Client: How does an antibody grip a surface where exposed hydrophobic side chains sit among acidic ones? The target is pyruvate synthase subunit PorD, and the binder is an Fv.

Target sequence: MAFNGGVVSEPGSTRRNKTGSWRTFKPILDKEKCNDCDNCIMFCPEGVINKEHDINYDFCKGCGICAEECPVEAIKMIRE

Starting Fv: VH: QVQLVQSGSELKKPGASVKVSCKASEYSFGSLILNWVKQAPGQGFEWMGWIIAYNGRQTYAQGFTGRFVFSLDTSVSTAYLQISSLKAEDTATYYCANRKRSTLQYWGQGTTVTVSS VL: DVVMTQTPPSLPVNPGEPASISCRSSQSLQDSKGDNYLHWYLQKPGQSPQLLIYKASNRFSGVPDRFSGSGSGTDFTLKISWVEAEDVGVYFCSQGLGDSSTFGGGTKLEIK

Folding the sequences together gives this model.
Amino acid sequence: MAFNGGVVSEPGSTRRNKTGSWRTFKPILDKEKCNDCDNCIMFCPEGVINKEHDINYDFCKGCGICAEECPVEAIKMIRE
Amino acid sequence: QVQLVQSGSELKKPGASVKVSCKASEYSFGSLILNWVKQAPGQGFEWMGWIIAYNGRQTYAQGFTGRFVFSLDTSVSTAYLQISSLKAEDTATYYCANRKRSTLQYWGQGTTVTVSS
Amino acid sequence: DVVMTQTPPSLPVNPGEPASISCRSSQSLQDSKGDNYLHWYLQKPGQSPQLLIYKASNRFSGVPDRFSGSGSGTDFTLKISWVEAEDVGVYFCSQGLGDSSTFGGGTKLEIK
Repeated sequence: MAFNGGVVSEPGSTRRNKTGSWRTFKPILDKEKCNDCDNCIMFCPEGVINKEHDINYDFCKGCGICAEECPVEAIKMIRE
Repeated sequence: QVQLVQSGSELKKPGASVKVSCKASEYSFGSLILNWVKQAPGQGFEWMGWIIAYNGRQTYAQGFTGRFVFSLDTSVSTAYLQISSLKAEDTATYYCANRKRSTLQYWGQGTTVTVSS
Repeated sequence: DVVMTQTPPSLPVNPGEPASISCRSSQSLQDSKGDNYLHWYLQKPGQSPQLLIYKASNRFSGVPDRFSGSGSGTDFTLKISWVEAEDVGVYFCSQGLGDSSTFGGGTKLEIK
């Protein structure tokens, strides 16, 4: 069995920009699933999630903390 | 899954300092929210606060805002707890733990600090 | 500050018998969608804690189905439908509402 030695990007498990910008992940927040706990806002290192749970993608580095911490899994990391 | 390996147990005198390390392995260090937790002998747990490995932003629980300092060395994927001016009441096992989905899911093995004259 | 009160502090049981541990919080742990941020941990002798139950009733990966959690708001229960020798240790409830992790005082489970 041959392993593909290509890019592996897991939510919250890899450093951003390790393999190039086109393969970074961005968070998608489903407001219907959101429970308004605001943990994603609290823990976002860049402070890019507002009280309405909108994500400012101009400054989001794709670190994945918000997805890892969301207790209702309302946030998914999607390859962009 | 993250593995957290802490430094060895320490015997200290009152007034000294100690620095406990917590090394994360085979995981993206920058994605971790590392919590520190104190367990005095025969007692339950006191949450001490957290540090975000990505940028070092941190919060301390009430009661741990003075002599207790969290820090990071990202080049070796390691978080530190430093306790200065040690007192007998600091005798405890100190754990680092990764917070995920509002729980502390992965814990280091603990570092016992004993403060005695 | 959320205060977590856990009873009993000590729980001797015979092997094969059920066990029940109660946890009460000073504030509701329920969110707007009805989820309860009450978690249960087990610290076996000489070990670091391990997560057993999250959000009141969900078993963490690898936890046997003899462990179950229930309750809502401020009152929660951990049940072990039959106790085995490997279950000995100290059980802790914890709240995870917000950014902190406040713990109950613990329940030491022992085999009689």

Consultant: It has to cover nonpolar groups while leaving charges with water or a partner. All structures and outcomes here are computed predictions, untested by experiment. Numbering is sequential along each chain; H: and L: mark the binder's heavy and light chains, and unprefixed residues are the target's. Each mutant is compared with the template, the best design so far.

Client: What do L:S32T and L:Y37F in CDR-L1 do, with L:G98E in CDR-L3?

Consultant: The ranking is about the same. Threonine keeps serine's hydrogen bond to the Asn35 backbone. Phenylalanine stays against Pro71 but, lacking the hydroxyl, loses tyrosine's bond to Asn35. The glutamate finds no lasting partner.

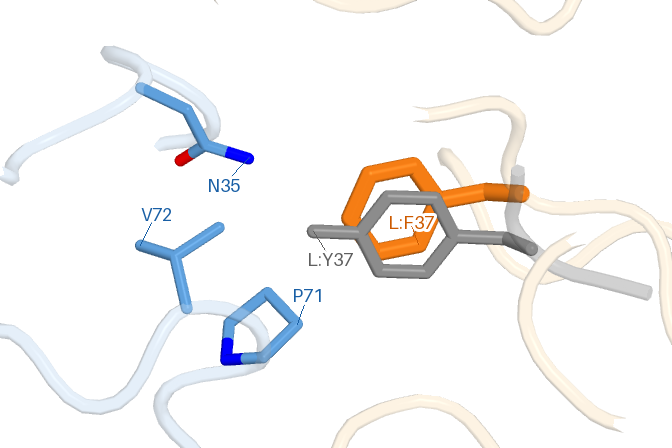
L:Y37F beside Asn35, Pro71 and Val72, with the old side chain gray, the new one orange and target residues blue. The close-ups each come from a single predicted structure, whose polar contacts are dashed; some don't hold up in repeat predictions, and the text doesn't count them.

Client: And L:K33T, L:K55W and L:D99Y, one in each light-chain CDR?

Consultant: This mutant ranks far worse, with no reliable placement on the target. In the template, L:Lys33 lies against Asn35, L:Lys55 hydrogen-bonds to the Pro71 backbone, and L:Asp99 meets Met42 and Phe43. The new aromatics may crowd the interface, but no mutation can be singled out.

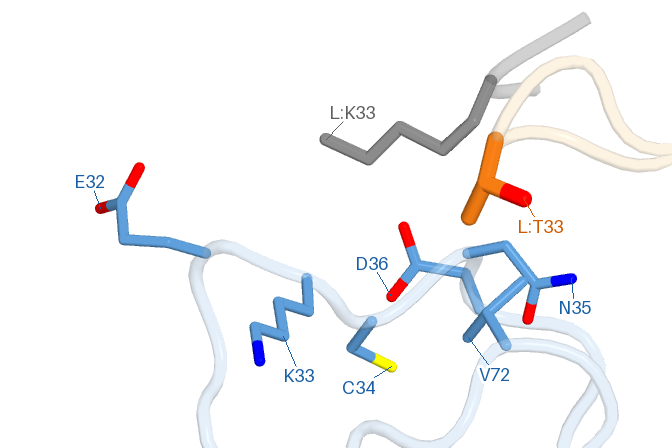
L:K33T overlaid on the template's pose, near Cys34, Asn35 and Asp36.

Client: What about H:R99K in CDR-H3?

Consultant: It is expected to reduce affinity greatly. The arginine rests on Phe43 and forms a salt bridge with Glu69; with lysine, the pose becomes uncertain. Charge is conserved, so arginine's reach or flat guanidinium group probably matters.

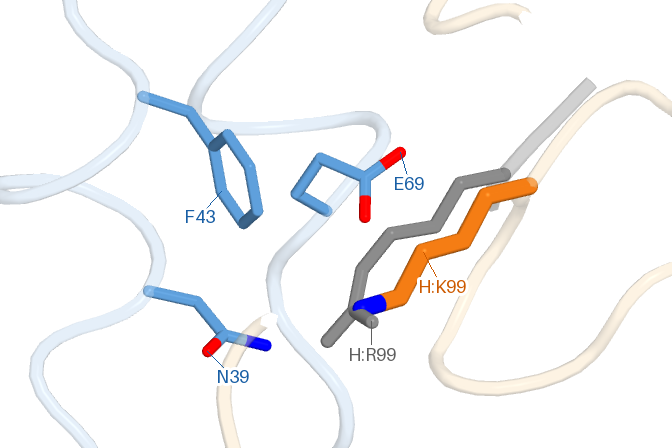
H:R99K with Asn39, Phe43 and Glu69.

Client: How do H:Y54V in CDR-H2, H:R99G and L:S32G fare together?

Consultant: They rank far worse, leaving no dependable pose. The mutations remove the ring covering Pro45 and Cys63, the arginine at Phe43 and Glu69, and the serine beside Asn35. Their effects cannot be separated.

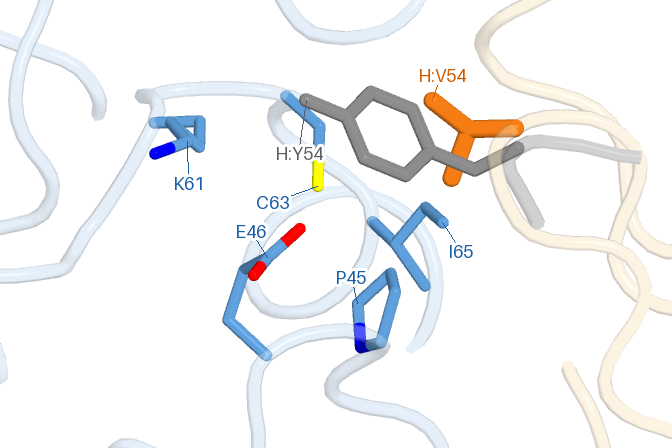
H:Y54V overlaid on the template's pose, near Pro45, Cys63 and Ile65.

Client: What happens with H:I52F in CDR-H2?

Consultant: It ranks worse. Isoleucine nestles against Phe43, whereas the mutant cannot be placed confidently. A rigid ring may be too bulky here.

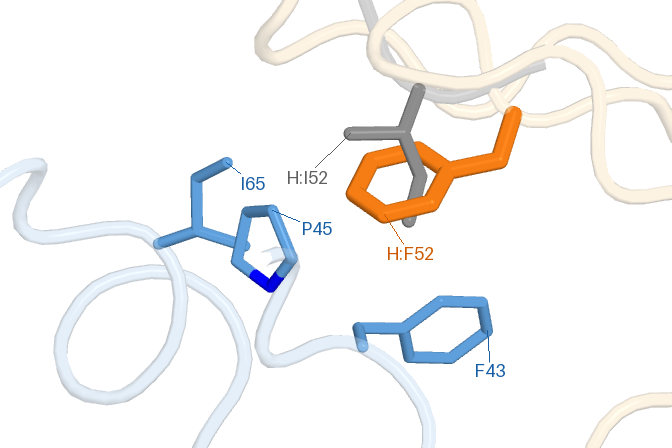
H:I52F beside Phe43, Pro45 and Ile65.

Client: And H:I33R in CDR-H1, with H:R99Q and H:K100Y?

Consultant: The modelled interface deteriorates sharply, and its geometry is unresolved. H:Ile33 normally contacts Phe43, Ile65 and Glu69, while H:Arg99 and H:Lys100 pair with Glu69 and Glu68. Putting charge on the hydrophobic patch while removing those salt bridges plausibly explains the drop.

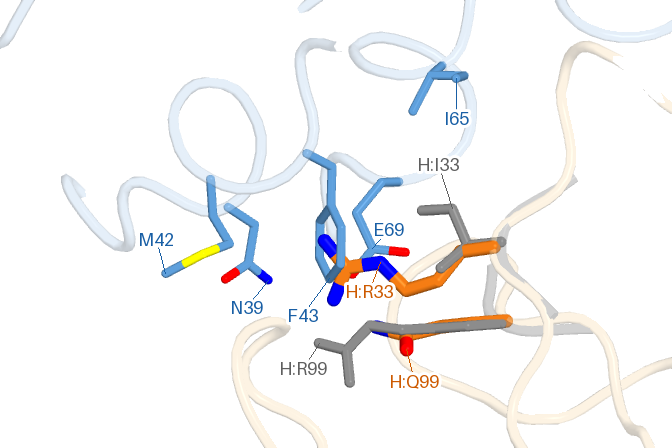
H:I33R and H:R99Q overlaid on the template's pose, near Phe43, Ile65 and Glu69.

Client: What of H:S28P, H:W50T and H:R101N, across the heavy-chain CDRs?

Consultant: That combination ranks far worse and yields no trustworthy pose. H:Ser28 has no steady contact to lose, but H:Trp50 covers Met42 and Phe43, and H:Arg101 forms a salt bridge with Glu73. Losing either could matter, as could proline's backbone constraint.

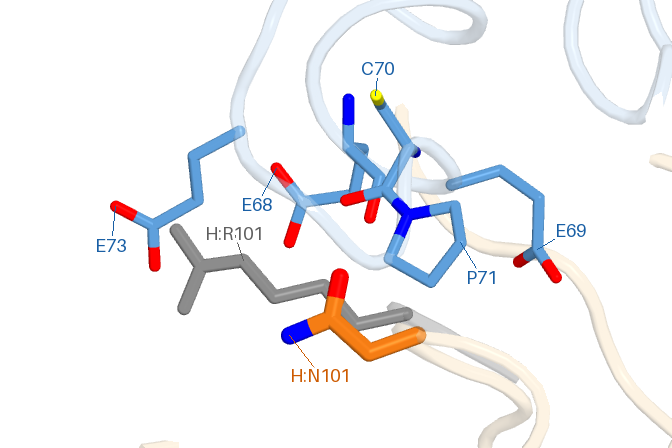
H:R101N with Glu68, Glu69 and Glu73.

Client: What does H:Y27Q in CDR-H1 do?

Consultant: Predicted affinity is essentially unchanged. Neither side chain engages the target steadily, and a new contact between H:Arg101 and Cys70 brings no evident benefit.

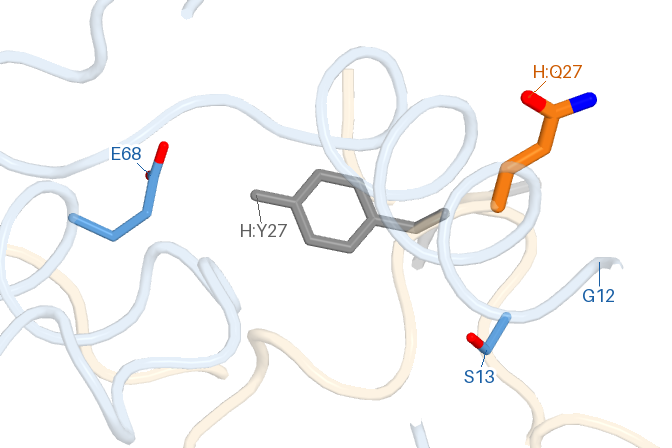
H:Y27Q with Gly12, Ser13 and Glu68.

Client: And H:R101K?

Consultant: It ranks about level, so the template stays. Lysine keeps the backbone hydrogen bond to Glu69 and adds a bond to the Cys70 backbone. That may offset losing the Glu73 salt bridge, the backbone bond to Glu68, and H:Ser102's bond to Glu69.

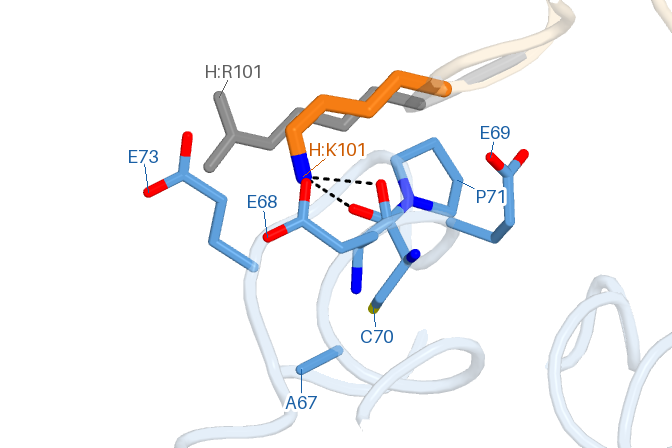
H:R101K among Glu68, Glu69, Cys70 and Glu73.

Client: What about L:S32K?

Consultant: It is expected to enhance affinity, and this mutant becomes the template. Serine's hydrogen bond to the Asn35 backbone gives way to a salt bridge with Asp36. A long, positive side chain seems to suit this acidic loop.

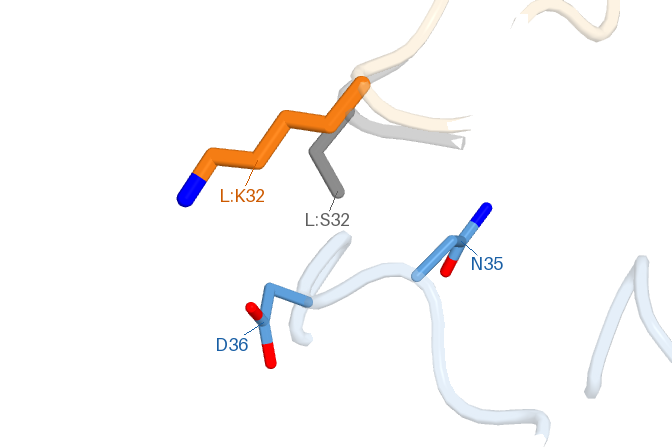
L:S32K beside Asn35 and Asp36.

Client: How do H:W50V, H:I52M and H:R99M compare?

Consultant: The modelled interface deteriorates. Valine loses tryptophan's hold on Met42 and Phe43. Both methionines touch Phe43, and H:Met52 also reaches Ile65, but the Glu69 salt bridge and some CDR-H3 contacts with Glu68 disappear. The new packing apparently cannot cover the combined losses.

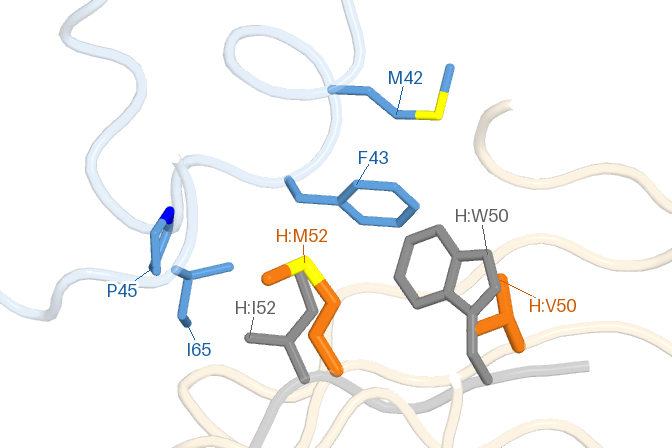
H:I52M and H:W50V with Met42, Phe43 and Ile65.

Client: And L:D31L in CDR-L1?

Consultant: It ranks better and is carried forward. Aspartate hydrogen-bonds to Asn35; leucine instead lies against both Asn35 and Cys37, suggesting that this spot favors nonpolar coverage. Elsewhere, H:Arg99 exchanges its Glu69 salt bridge for a hydrogen bond to Asn39, and H:Arg101 gains contacts with Glu68 and Glu69, so the benefit may not be purely local.

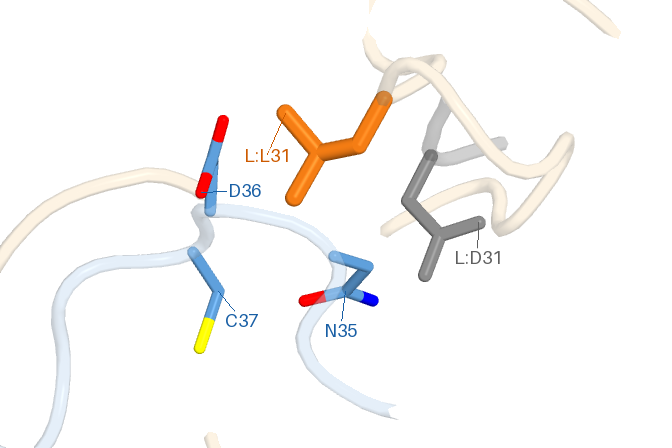
L:D31L beside Asn35, Asp36 and Cys37.

Client: What comes of H:S31I, H:I52L and H:T103R, one in each heavy-chain CDR?

Consultant: The modelled interface improves, and all three enter the template. H:Ile31 settles against Ile65 and Glu68 on a target helix, which serine only grazes. H:Leu52 meets Pro45 instead of Phe43, and H:Arg103 has no stable target partner. The added packing is a plausible cause, though no mutation is tested alone.

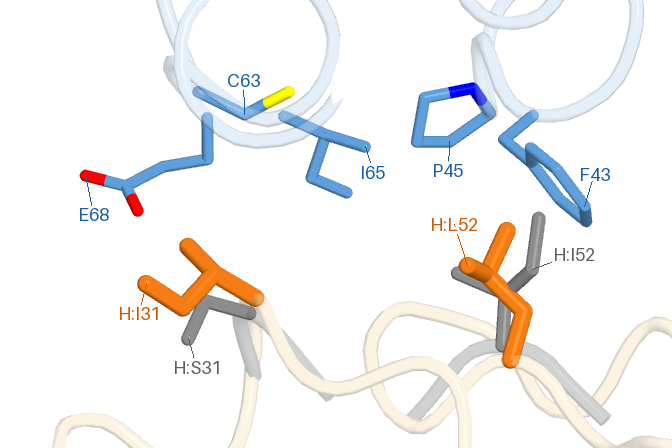
H:I52L and H:S31I with Phe43, Pro45, Ile65 and Glu68.

Client: What about H:Y54F, H:R101K and L:Y37F?

Consultant: The ranking hardly moves, and the template stays. H:Phe54 retains Pro45 and Cys63, trading Ile65 for Lys61. H:Lys101 again swaps Glu73 for the Cys70 backbone. L:Phe37 keeps Pro71 but loses Asn35 and Cys37. Neither tyrosine hydroxyl appears essential.

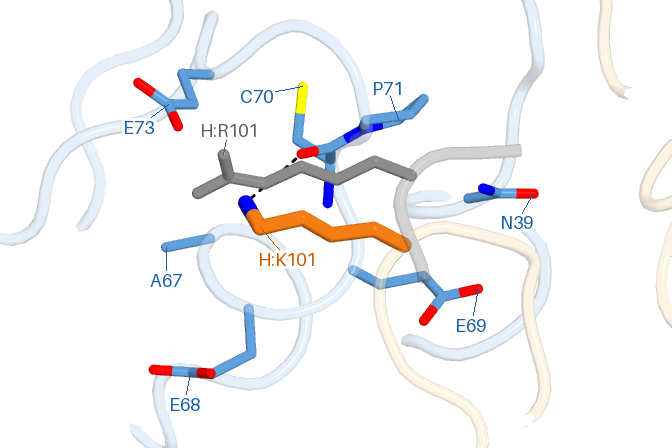
H:R101K near Glu69, Cys70, Pro71 and Glu73.

Client: And H:L52I, with L:Q30V and L:D35N in CDR-L1?

Consultant: Expected affinity is similar, so none is kept. H:Ile52 returns from Pro45 to Phe43, suggesting that either isomer serves. L:Val30, like the glutamine, makes no steady contact, and L:Asn35 preserves the hydrogen bond to the target's Asn35.

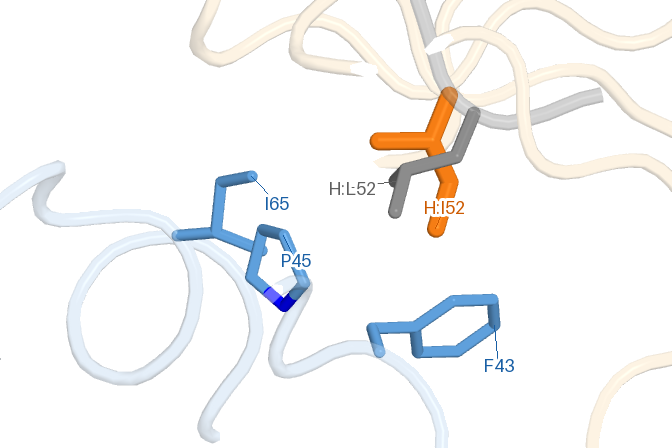
H:L52I beside Phe43, Pro45 and Ile65.

Client: How does the mutant with H:G30S, L:Y37F and L:G98R fare?

Consultant: It ranks alongside the template and is not adopted. H:Ser30 only brushes Ile65, as glycine does. L:Arg98 adds a salt bridge with Asp38 and a hydrogen bond to the Cys37 backbone, but L:Phe37 loses the bond to Asn35, and H:Arg99 its bond to Asn39. Gains and losses may cancel.

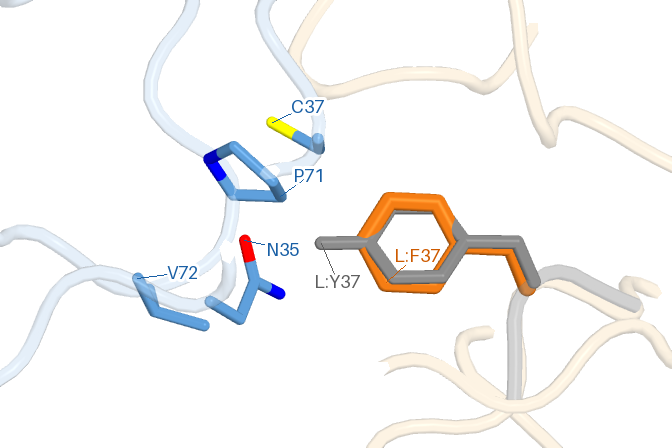
L:Y37F with Asn35, Cys37 and Pro71.

Client: What does H:N55D in CDR-H2 do?

Consultant: The modelled interface holds steady, and the template remains. Both side chains only skim Pro45, which probably explains why the added charge matters little.

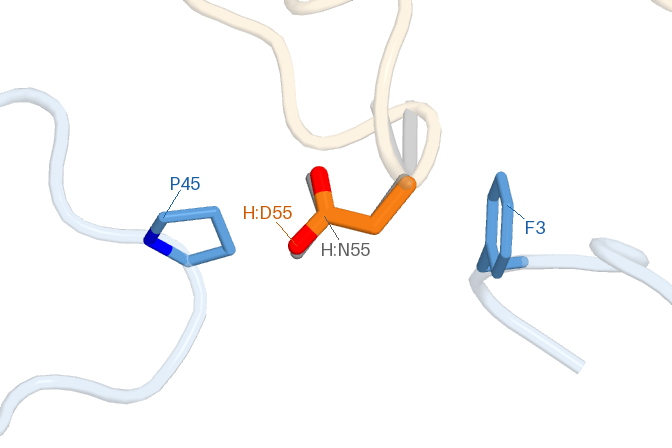
H:N55D near Phe3 and Pro45.

Client: And H:R99S?

Consultant: It is expected to reduce affinity. Arginine hydrogen-bonds to Asn39 and rests on Phe43, whereas serine scarcely reaches Glu69. L:Asp99 also loses contact with Phe43. Serine seems too short to fill this space.

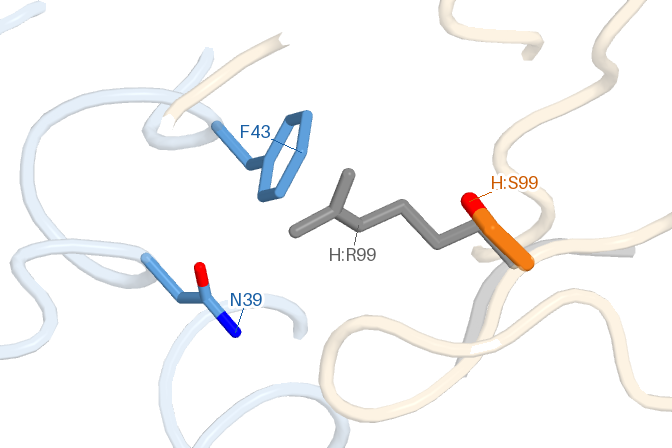
H:R99S beside Asn39 and Phe43.

Client: Which design is best overall?

Consultant: The one carrying H:S31I, H:I52L, H:T103R, L:D31L and L:S32K. It ranks far better than the start, with moderate confidence in its predicted interface.

Final Fv: VH: QVQLVQSGSELKKPGASVKVSCKASEYSFGILILNWVKQAPGQGFEWMGWILAYNGRQTYAQGFTGRFVFSLDTSVSTAYLQISSLKAEDTATYYCANRKRSRLQYWGQGTTVTVSS VL: DVVMTQTPPSLPVNPGEPASISCRSSQSLQLKKGDNYLHWYLQKPGQSPQLLIYKASNRFSGVPDRFSGSGSGTDFTLKISWVEAEDVGVYFCSQGLGDSSTFGGGTKLEIK

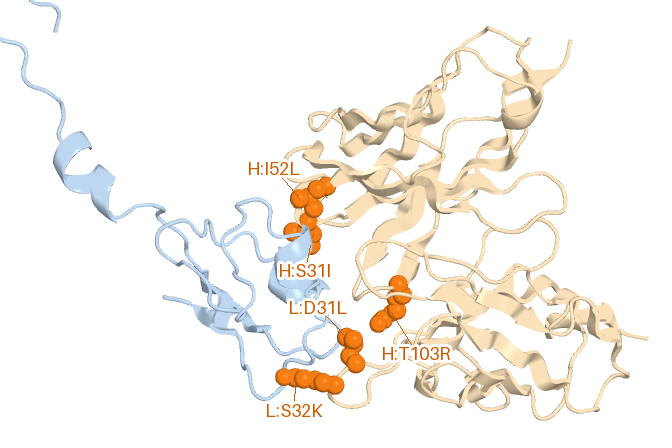
The final complex, with the target pale blue, the binder pale orange and side chains that differ from the start as orange spheres.

Client: So what does this target want from a binder?

Consultant: The predictions favor hydrophobic cover over Phe43, Pro45 and Ile65, supplied by aliphatic H:Ile31, H:Ile33 and H:Leu52 and aromatic H:Trp50 and H:Tyr54. The evidence for most of these comes from combined mutations. The clearest preference is for H:Arg99 against Phe43: lysine and serine each rank worse, although its Glu69 salt bridge appears dispensable.

Around that patch, they favor positive side chains facing acids: H:Lys100 at Glu68, L:Lys32 at Asp36, and H:Arg101 at Glu73, though lysine there does about as well through other contacts. The Asn35 and Cys37 loop prefers L:Leu31 to aspartate, and L:Tyr37 seems able to spare its hydroxyl.

They argue against phenylalanine in place of H:Leu52, against replacing H:Arg99, and against combinations that shrink H:Trp50, put charge at H:Ile33, or bring large aromatics to L:Lys55 and L:Asp99.